The target is a DUF7674 domain-containing protein from Chitinophaga arvensicola, possibly a single domain of it: MPFHKRDIEAPDFSVHEMMGLLLDAVVKAHQQTDHARLTQYYAFAAWCLRQRDKKLWNAAGVSFYEHLGNYEETRSALHLWVDKDVYLQISSLLERMMEPSAFKILDNTFLAKT

The starting design is a 69-residue minibinder: MIRFFEVDDAVYVYDENTNKIIRVDKEIVRILKESGDDGPEHLEVFAEFYEKFAKENGIDFEEFLKELA

In silico complex, binder last:
């Protein structure tokens, strides 16, 4: 047996793992044009981001939202599925991952919304 | 048969039939308890990913969420 309880040999369904599975599901739903699933998944992500629990909202940021710029399907649709108030919270994460010119175009799209 | 036990910040789920175990973050358990008025839609998304992860790791149990509710 491991000497440390954190060394129990078990696959870990962490908040980060959950958010990663959500990301994969969202990419697939975009590829399939499954708007019902997209509605559920983006609402869940936004709910996680709003929680007071830092581990949960941080995982939503770094394991889900940050990666939405990495896939053409999600990048091109962000303005349709991510509300402006959410975008403002996570835009710096997207900026780090995206080409500067692509980020500028995205940022202008969101900031033009009232 | 599925067994649950809690250690510190985690819940462990053990399947006696497959002799497999997974760890679930306590924060995820909190999602179940605090999904309140935002309710069952978020639980359904959570259940989808929990079940997918559990099955991929040899746990064939669907009552986990009910036990924690």
């Amino acid at each position: 047996m491991p000497f440390h309880k954190r060394d129990i040999e078990a696959p870990d369904f962490s908040v980060h793992e959950m958010m990663g599975l959500l990301l994969d599901a969202v990419v697939k739903a975009h590829q399939q044009t499954d708007h019902a699933r997209l509605t559920q998944y983006y609402a869940f992500a936004a709910w996680c981001l709003r929680q007071r629990d830092k581990k949960l909202w941080n995982a939503a940021g770094v394991s889900f939202y940050e990666h939405l710029g990495n896939y053409e399907e999600t990048r091109s649709a962000l303005h349709l599925w991510v509300d402006k108030d959410v975008y403002l919270q996570i835009s710096s994460l997207l900026e780090r991952m995206m080409e500067p010119s692509a980020f500028k175009i995205l940022d202008n799209t969101f900031l033009a919304k009232t | 048969m599925i067994r649950f036990f809690e250690v510190d910040d985690a819940v462990y789920v053990y399947d006696e039939n497959t002799n497999k175990i997974i760890r679930v973050d306590k924060e995820i358990v909190r999602i179940l308890k605090e999904s309140g008025d935002d309710g069952p839609e978020h639980l359904e998304v959570f259940a989808e990913f929990y079940e997918k992860f559990a099955k991929e790791n040899g746990i064939d149990f669907e009552e986990f969420l009910k036990e924690l509710a």

The site combines a target loop, around Ile8 to Ser14, with helices presenting nonpolar Met18, Leu21, Leu22, Phe44, Trp47 and Leu56. Charged Arg37, Asp53 and Lys55 lie alongside. The binder meets the loop with its strands and covers the helical surface with its first two helices. All structures and binding outcomes here are computational estimates, and none has been measured.

## Position 25

The starting design is the current lead, and the first candidate changes its aspartate 25 to proline. This loop residue touches target Ser14, hydrogen-bonds to the backbones of Phe13 and Val15, and sits near like-charged Asp12. A large predicted loss follows, with no reliable placement on the target. Proline lacks an amide hydrogen and may disrupt the backbone pairing.

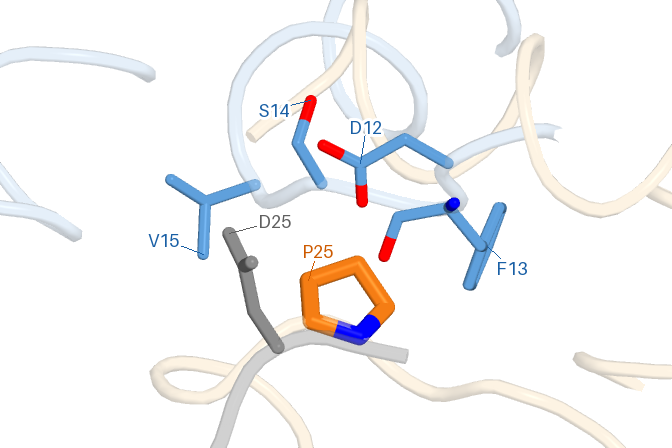
Aspartate 25 (gray) to proline (orange), overlaid on the earlier pose beside target Asp12 to Val15 (blue). Throughout, dashed lines are the polar contacts of just the one model drawn; the text goes by what most predictions agree on, which may be fewer bonds.

## Positions 12, 23, 25 and 46

This candidate takes tyrosine 12 to serine, arginine 23 to valine, aspartate 25 to leucine and phenylalanine 46 to tryptophan. Tyr12 touches target Ile8, Arg23 salt-bridges to target Asp12, and Phe46 meets target Phe13 and Met18. The predicted effect is strongly negative. No dependable pose emerges, and no single substitution can be blamed.

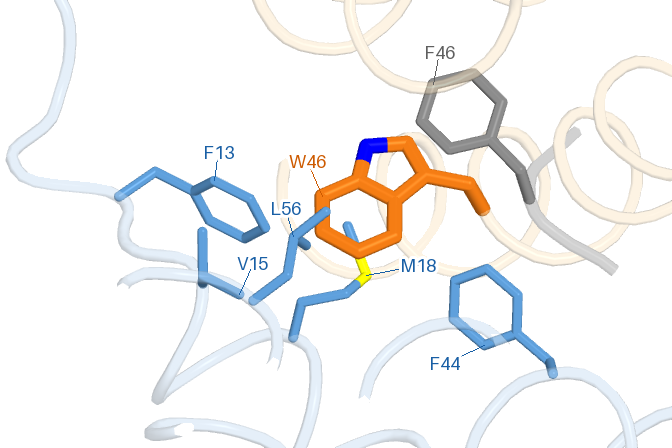
Phenylalanine 46 to tryptophan, with target Phe13, Met18 and Phe44.

## Position 49

In the second helix, phenylalanine 49 to tyrosine alters a ring lying against target Leu21, Leu22, Ala25 and Tyr41. By the model, this candidate is far less likely to bind, and its placement is uncertain. The mostly nonpolar pocket probably cannot accommodate a hydroxyl.

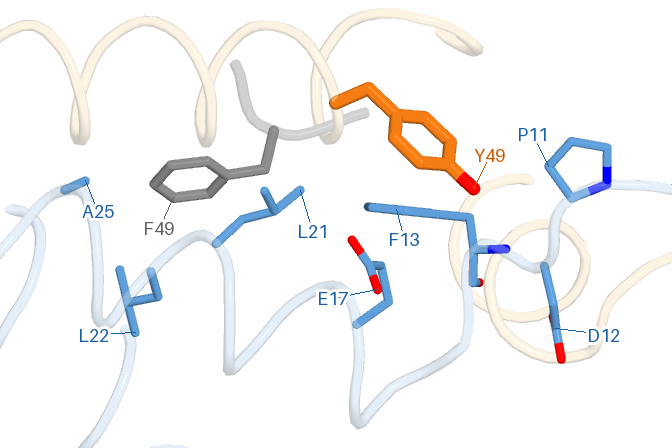
Phenylalanine 49 to tyrosine, overlaid on the earlier pose near target Leu21, Leu22 and Ala25.

## Position 25 again

Aspartate 25 to phenylalanine replaces the acid beside target Ser14. Predicted binding is essentially unchanged. The new residue touches target Val15 and retains the backbone bond to Phe13, suggesting that the main chain matters more here than the side chain.

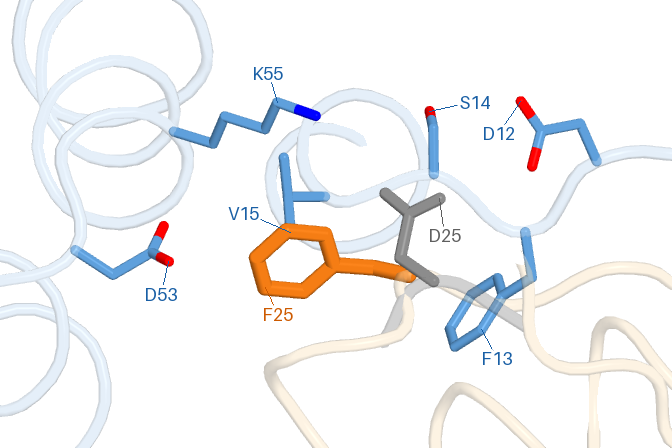
Aspartate 25 to phenylalanine, with target Asp12 to Val15.

## Positions 25, 34, 41 and 50

Aspartate 25 to leucine is combined with glutamate 34 to tryptophan, glutamate 41 to phenylalanine and tyrosine 50 to leucine. Neither glutamate has a steady partner, while Tyr50 touches target Phe13. The result is a large predicted loss without a settled pose. Exchanging three acids for nonpolar groups may contribute, but the effects are inseparable.

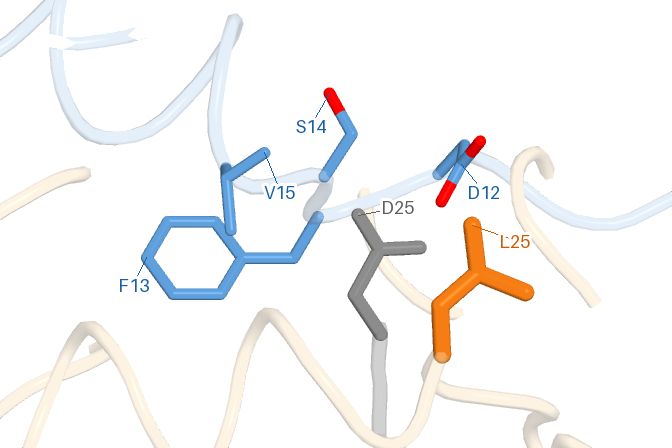
Aspartate 25 to leucine, overlaid on the earlier pose beside target Asp12 to Val15.

## Positions 21, 27, 28 and 46

The substitutions are isoleucine 21 to leucine, glutamate 27 to arginine, isoleucine 28 to asparagine and phenylalanine 46 to tyrosine. Ile21 grazes the target loop, Glu27 pairs with target Lys55, and Ile28 and Phe46 both contact target Phe13 and Met18. Predicted binding falls sharply, leaving no credible pose. Charge reversal and added polarity are both plausible causes.

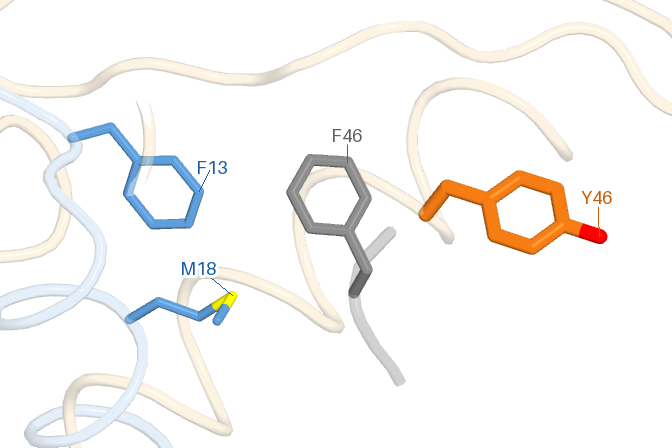
Phenylalanine 46 to tyrosine, overlaid on the earlier pose with target Phe13 and Met18.

## Positions 23, 41, 48 and 52

Next come arginine 23 to leucine, glutamate 41 to valine, glutamate 48 to tyrosine and lysine 52 to tyrosine. Binder Arg23 and Glu48 form salt bridges with target Asp12 and Arg37 respectively; the others lack steady contacts. The predicted effect is strongly negative and the pose unresolved, possibly because those charge pairs are removed.

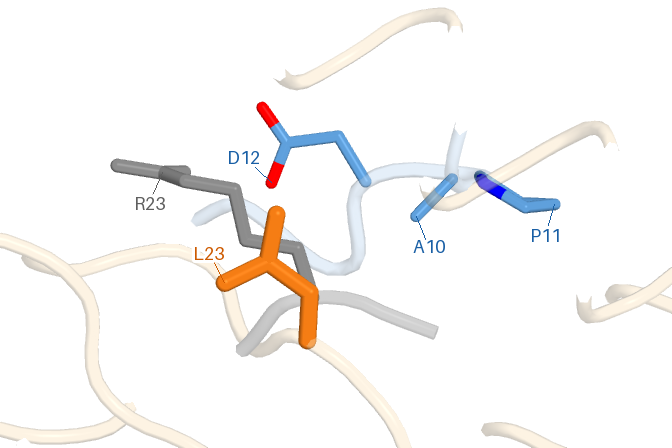
Arginine 23 to leucine, overlaid on the earlier pose with target Ala10, Pro11 and Asp12.

## Position 46

Phenylalanine 46 to valine shortens the side chain facing target Phe13 and Met18. The model finds binding much less likely and cannot place the binder reliably. Valine may be too short, and its branching suits helices poorly.

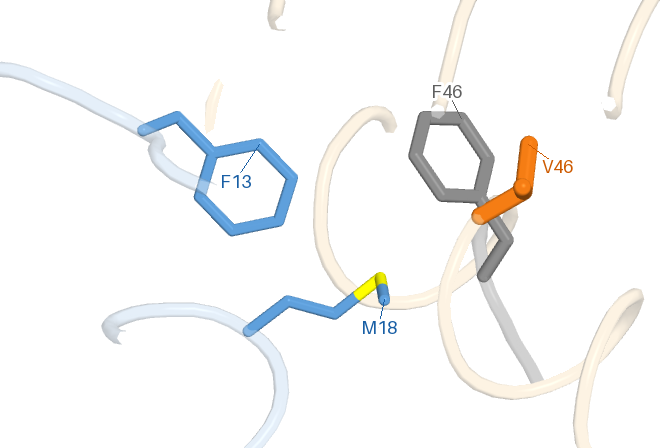
Phenylalanine 46 to valine, overlaid on the earlier pose with target Phe13 and Met18.

## Position 53

Phenylalanine 53 to lysine replaces a second-helix ring touching target Pro11, Asp12, Phe13 and Glu17. This brings a predicted gain, and the candidate becomes the current lead. The pose shifts: Lys53 keeps contact with target Phe13, binder Ile22 joins it there, and binder Ser35 reaches target Trp47. A positive charge plausibly suits this acidic neighbourhood, although no steady salt bridge forms at this stage.

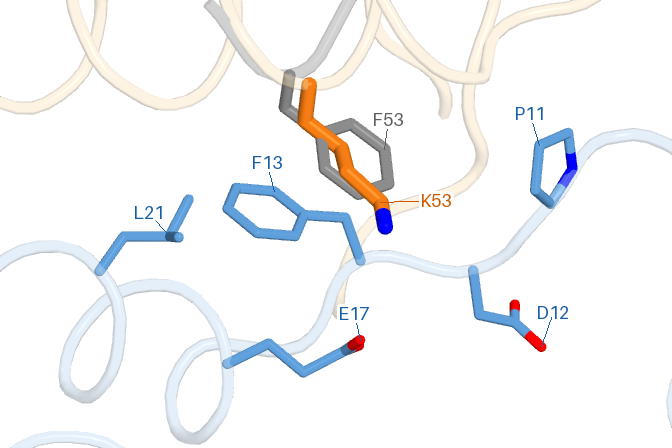
Phenylalanine 53 to lysine, with target Asp12, Phe13 and Glu17.

## Position 50

Tyrosine 50 to asparagine removes a ring that now touches target Phe13 and Met18. The predicted effect is negative. Asn50 reaches only Phe13, and a small polar group probably suits this nonpolar patch poorly.

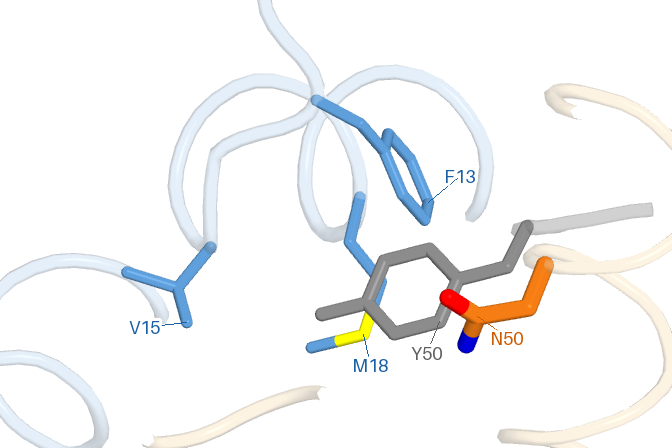
Tyrosine 50 to asparagine, with target Phe13, Val15 and Met18.

## Position 30

In the first helix, arginine 30 to alanine removes a salt bridge to target Asp53. The prediction hardly moves, so the current lead stays. Ala30 has no steady partner, suggesting that this charge pair contributes little.

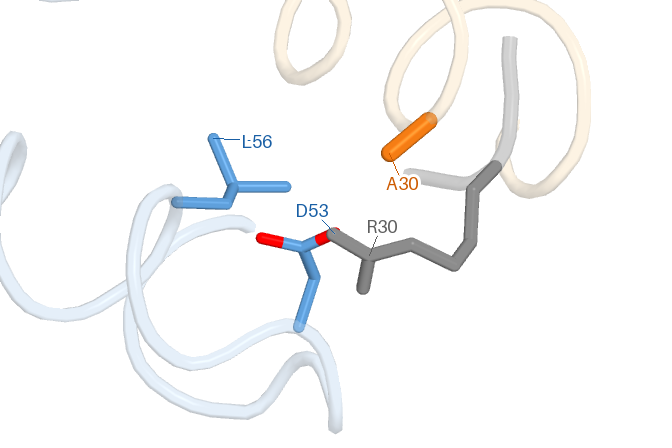
Arginine 30 to alanine near target Asp53 and Leu56, with the old binder overlaid on the new pose.

## Position 23

Arginine 23 to phenylalanine alters the strand residue that salt-bridges to target Asp12 and pairs with the backbones of Pro11 and Phe13. The predicted loss is large, with no trustworthy pose. Every uncharged replacement tried here accompanies such a loss, which suggests that the charge helps anchor the strand.

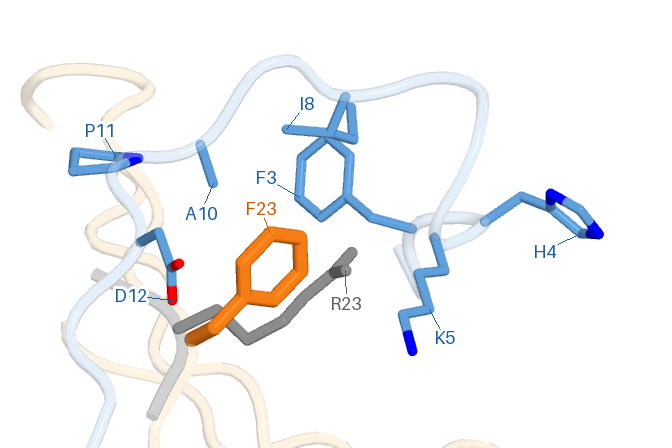
Arginine 23 to phenylalanine, with target Ala10, Pro11 and Asp12.

## Positions 31, 42, 67 and 69

This candidate changes isoleucine 31 to alanine, histidine 42 to alanine, glutamate 67 to glutamine and alanine 69 to serine. Ile31 touches target Asp53 and Leu56, and His42 touches target Ala43, Phe44 and Trp47. Glu67 lies against target Ile8 and like-charged Glu9, while Ala69 has no steady partner. By the model, the candidate is far more likely to bind, and it becomes the current lead.

Ala31 now meets target Trp47 and Gln51, Ala42 retains target Phe44 and Trp47, and Gln67 hydrogen-bonds to the target's Glu9 backbone. Binder Val7 and Tyr12 also gain contact with target Ile8. Reduced crowding and relieved repulsion may both help, but neither is isolated.

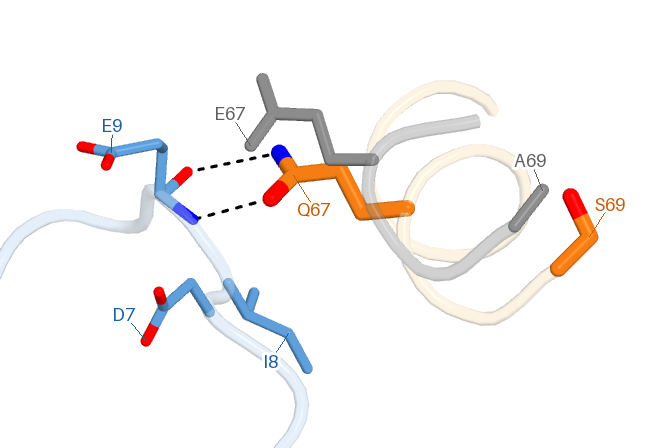
Glutamate 67 to glutamine and alanine 69 to serine, with target Asp7, Ile8 and Glu9.

## Position 46 again

Phenylalanine 46 to methionine replaces a ring that now touches only target Met18. A predicted gain makes this the current lead. Met46 contacts target Met18, Phe44 and Trp47, probably because its flexible chain reaches further than valine and adapts better than a ring.

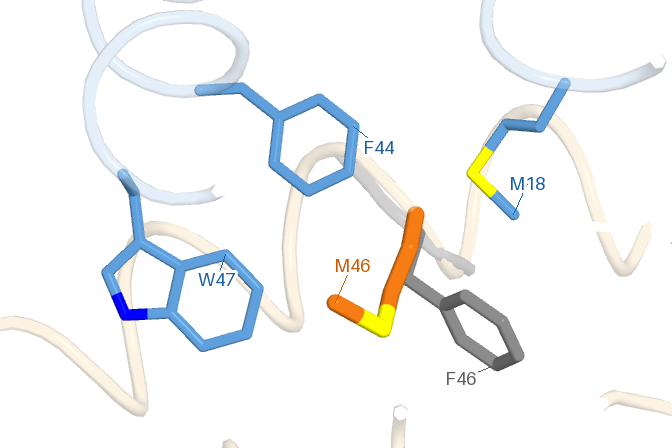
Phenylalanine 46 to methionine, with target Met18, Phe44 and Trp47.

## Positions 13, 22, 46 and 50

Valine 13 to leucine and isoleucine 22 to valine accompany methionine 46 to tyrosine and tyrosine 50 to valine. Val13 has no steady partner, Ile22 and Tyr50 touch target Phe13, and Met46 and Tyr50 share target Met18. The predicted effect is neutral, and the current lead stands. Val22 only brushes target Pro11 and Val50 keeps only target Phe13, but Tyr46 covers target Phe13, Met18 and Phe44, perhaps compensating.

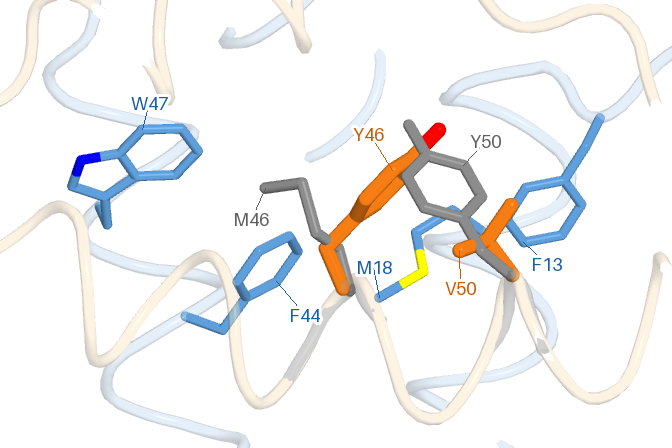
Methionine 46 to tyrosine and tyrosine 50 to valine, with target Phe13, Met18, Phe44 and Trp47.

## Position 28

Isoleucine 28 to alanine trims a first-helix residue now touching target Leu56. A large predicted loss results, without a stable placement. That contact alone hardly explains the size, so Ile28 may also support the binder's fold.

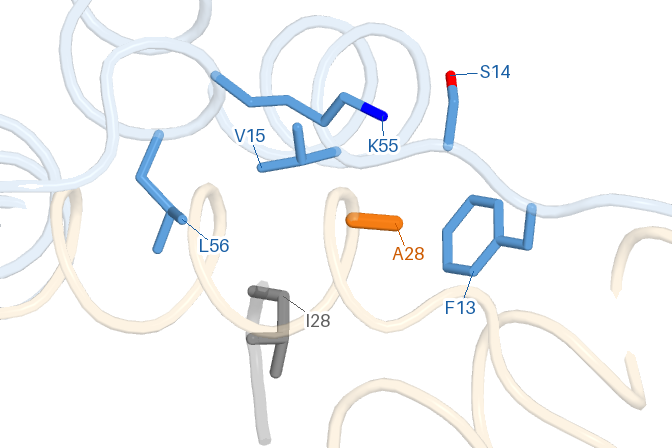
Isoleucine 28 to alanine, overlaid on the earlier pose near target Phe13, Val15 and Leu56.

## What the target wants

The best design overall carries Ala31, Ala42, Met46, Lys53, Gln67 and Ser69, and is predicted to bind far better than the start: MIRFFEVDDAVYVYDENTNKIIRVDKEIVRALKESGDDGPEALEVMAEFYEKKAKENGIDFEEFLKQLS

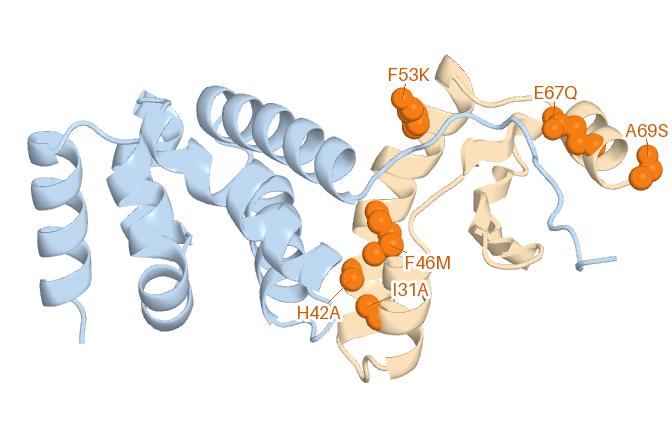
The final complex, with the target pale blue, the binder pale orange and substituted side chains as orange spheres.

The predictions favor a nonpolar centre on the binder: Phe49 against target Leu21, Leu22 and Ala25, flexible Met46 against target Met18, Phe44 and Trp47, a nonpolar surface at position 50, and Ile28 beside target Leu56. Around it they favor positive charges, with Arg23 pairing with target Asp12 and Lys53, in the final model, with target Glu17. Small residues at binder positions 31 and 42 and a neutral amide at 67 are favored as a group, while Arg30 appears dispensable.

The binder substitutions that the predictions advise against are proline at 25, a hydroxyl at 49, an uncharged residue at 23, asparagine at 50, and short side chains at 28 or 46.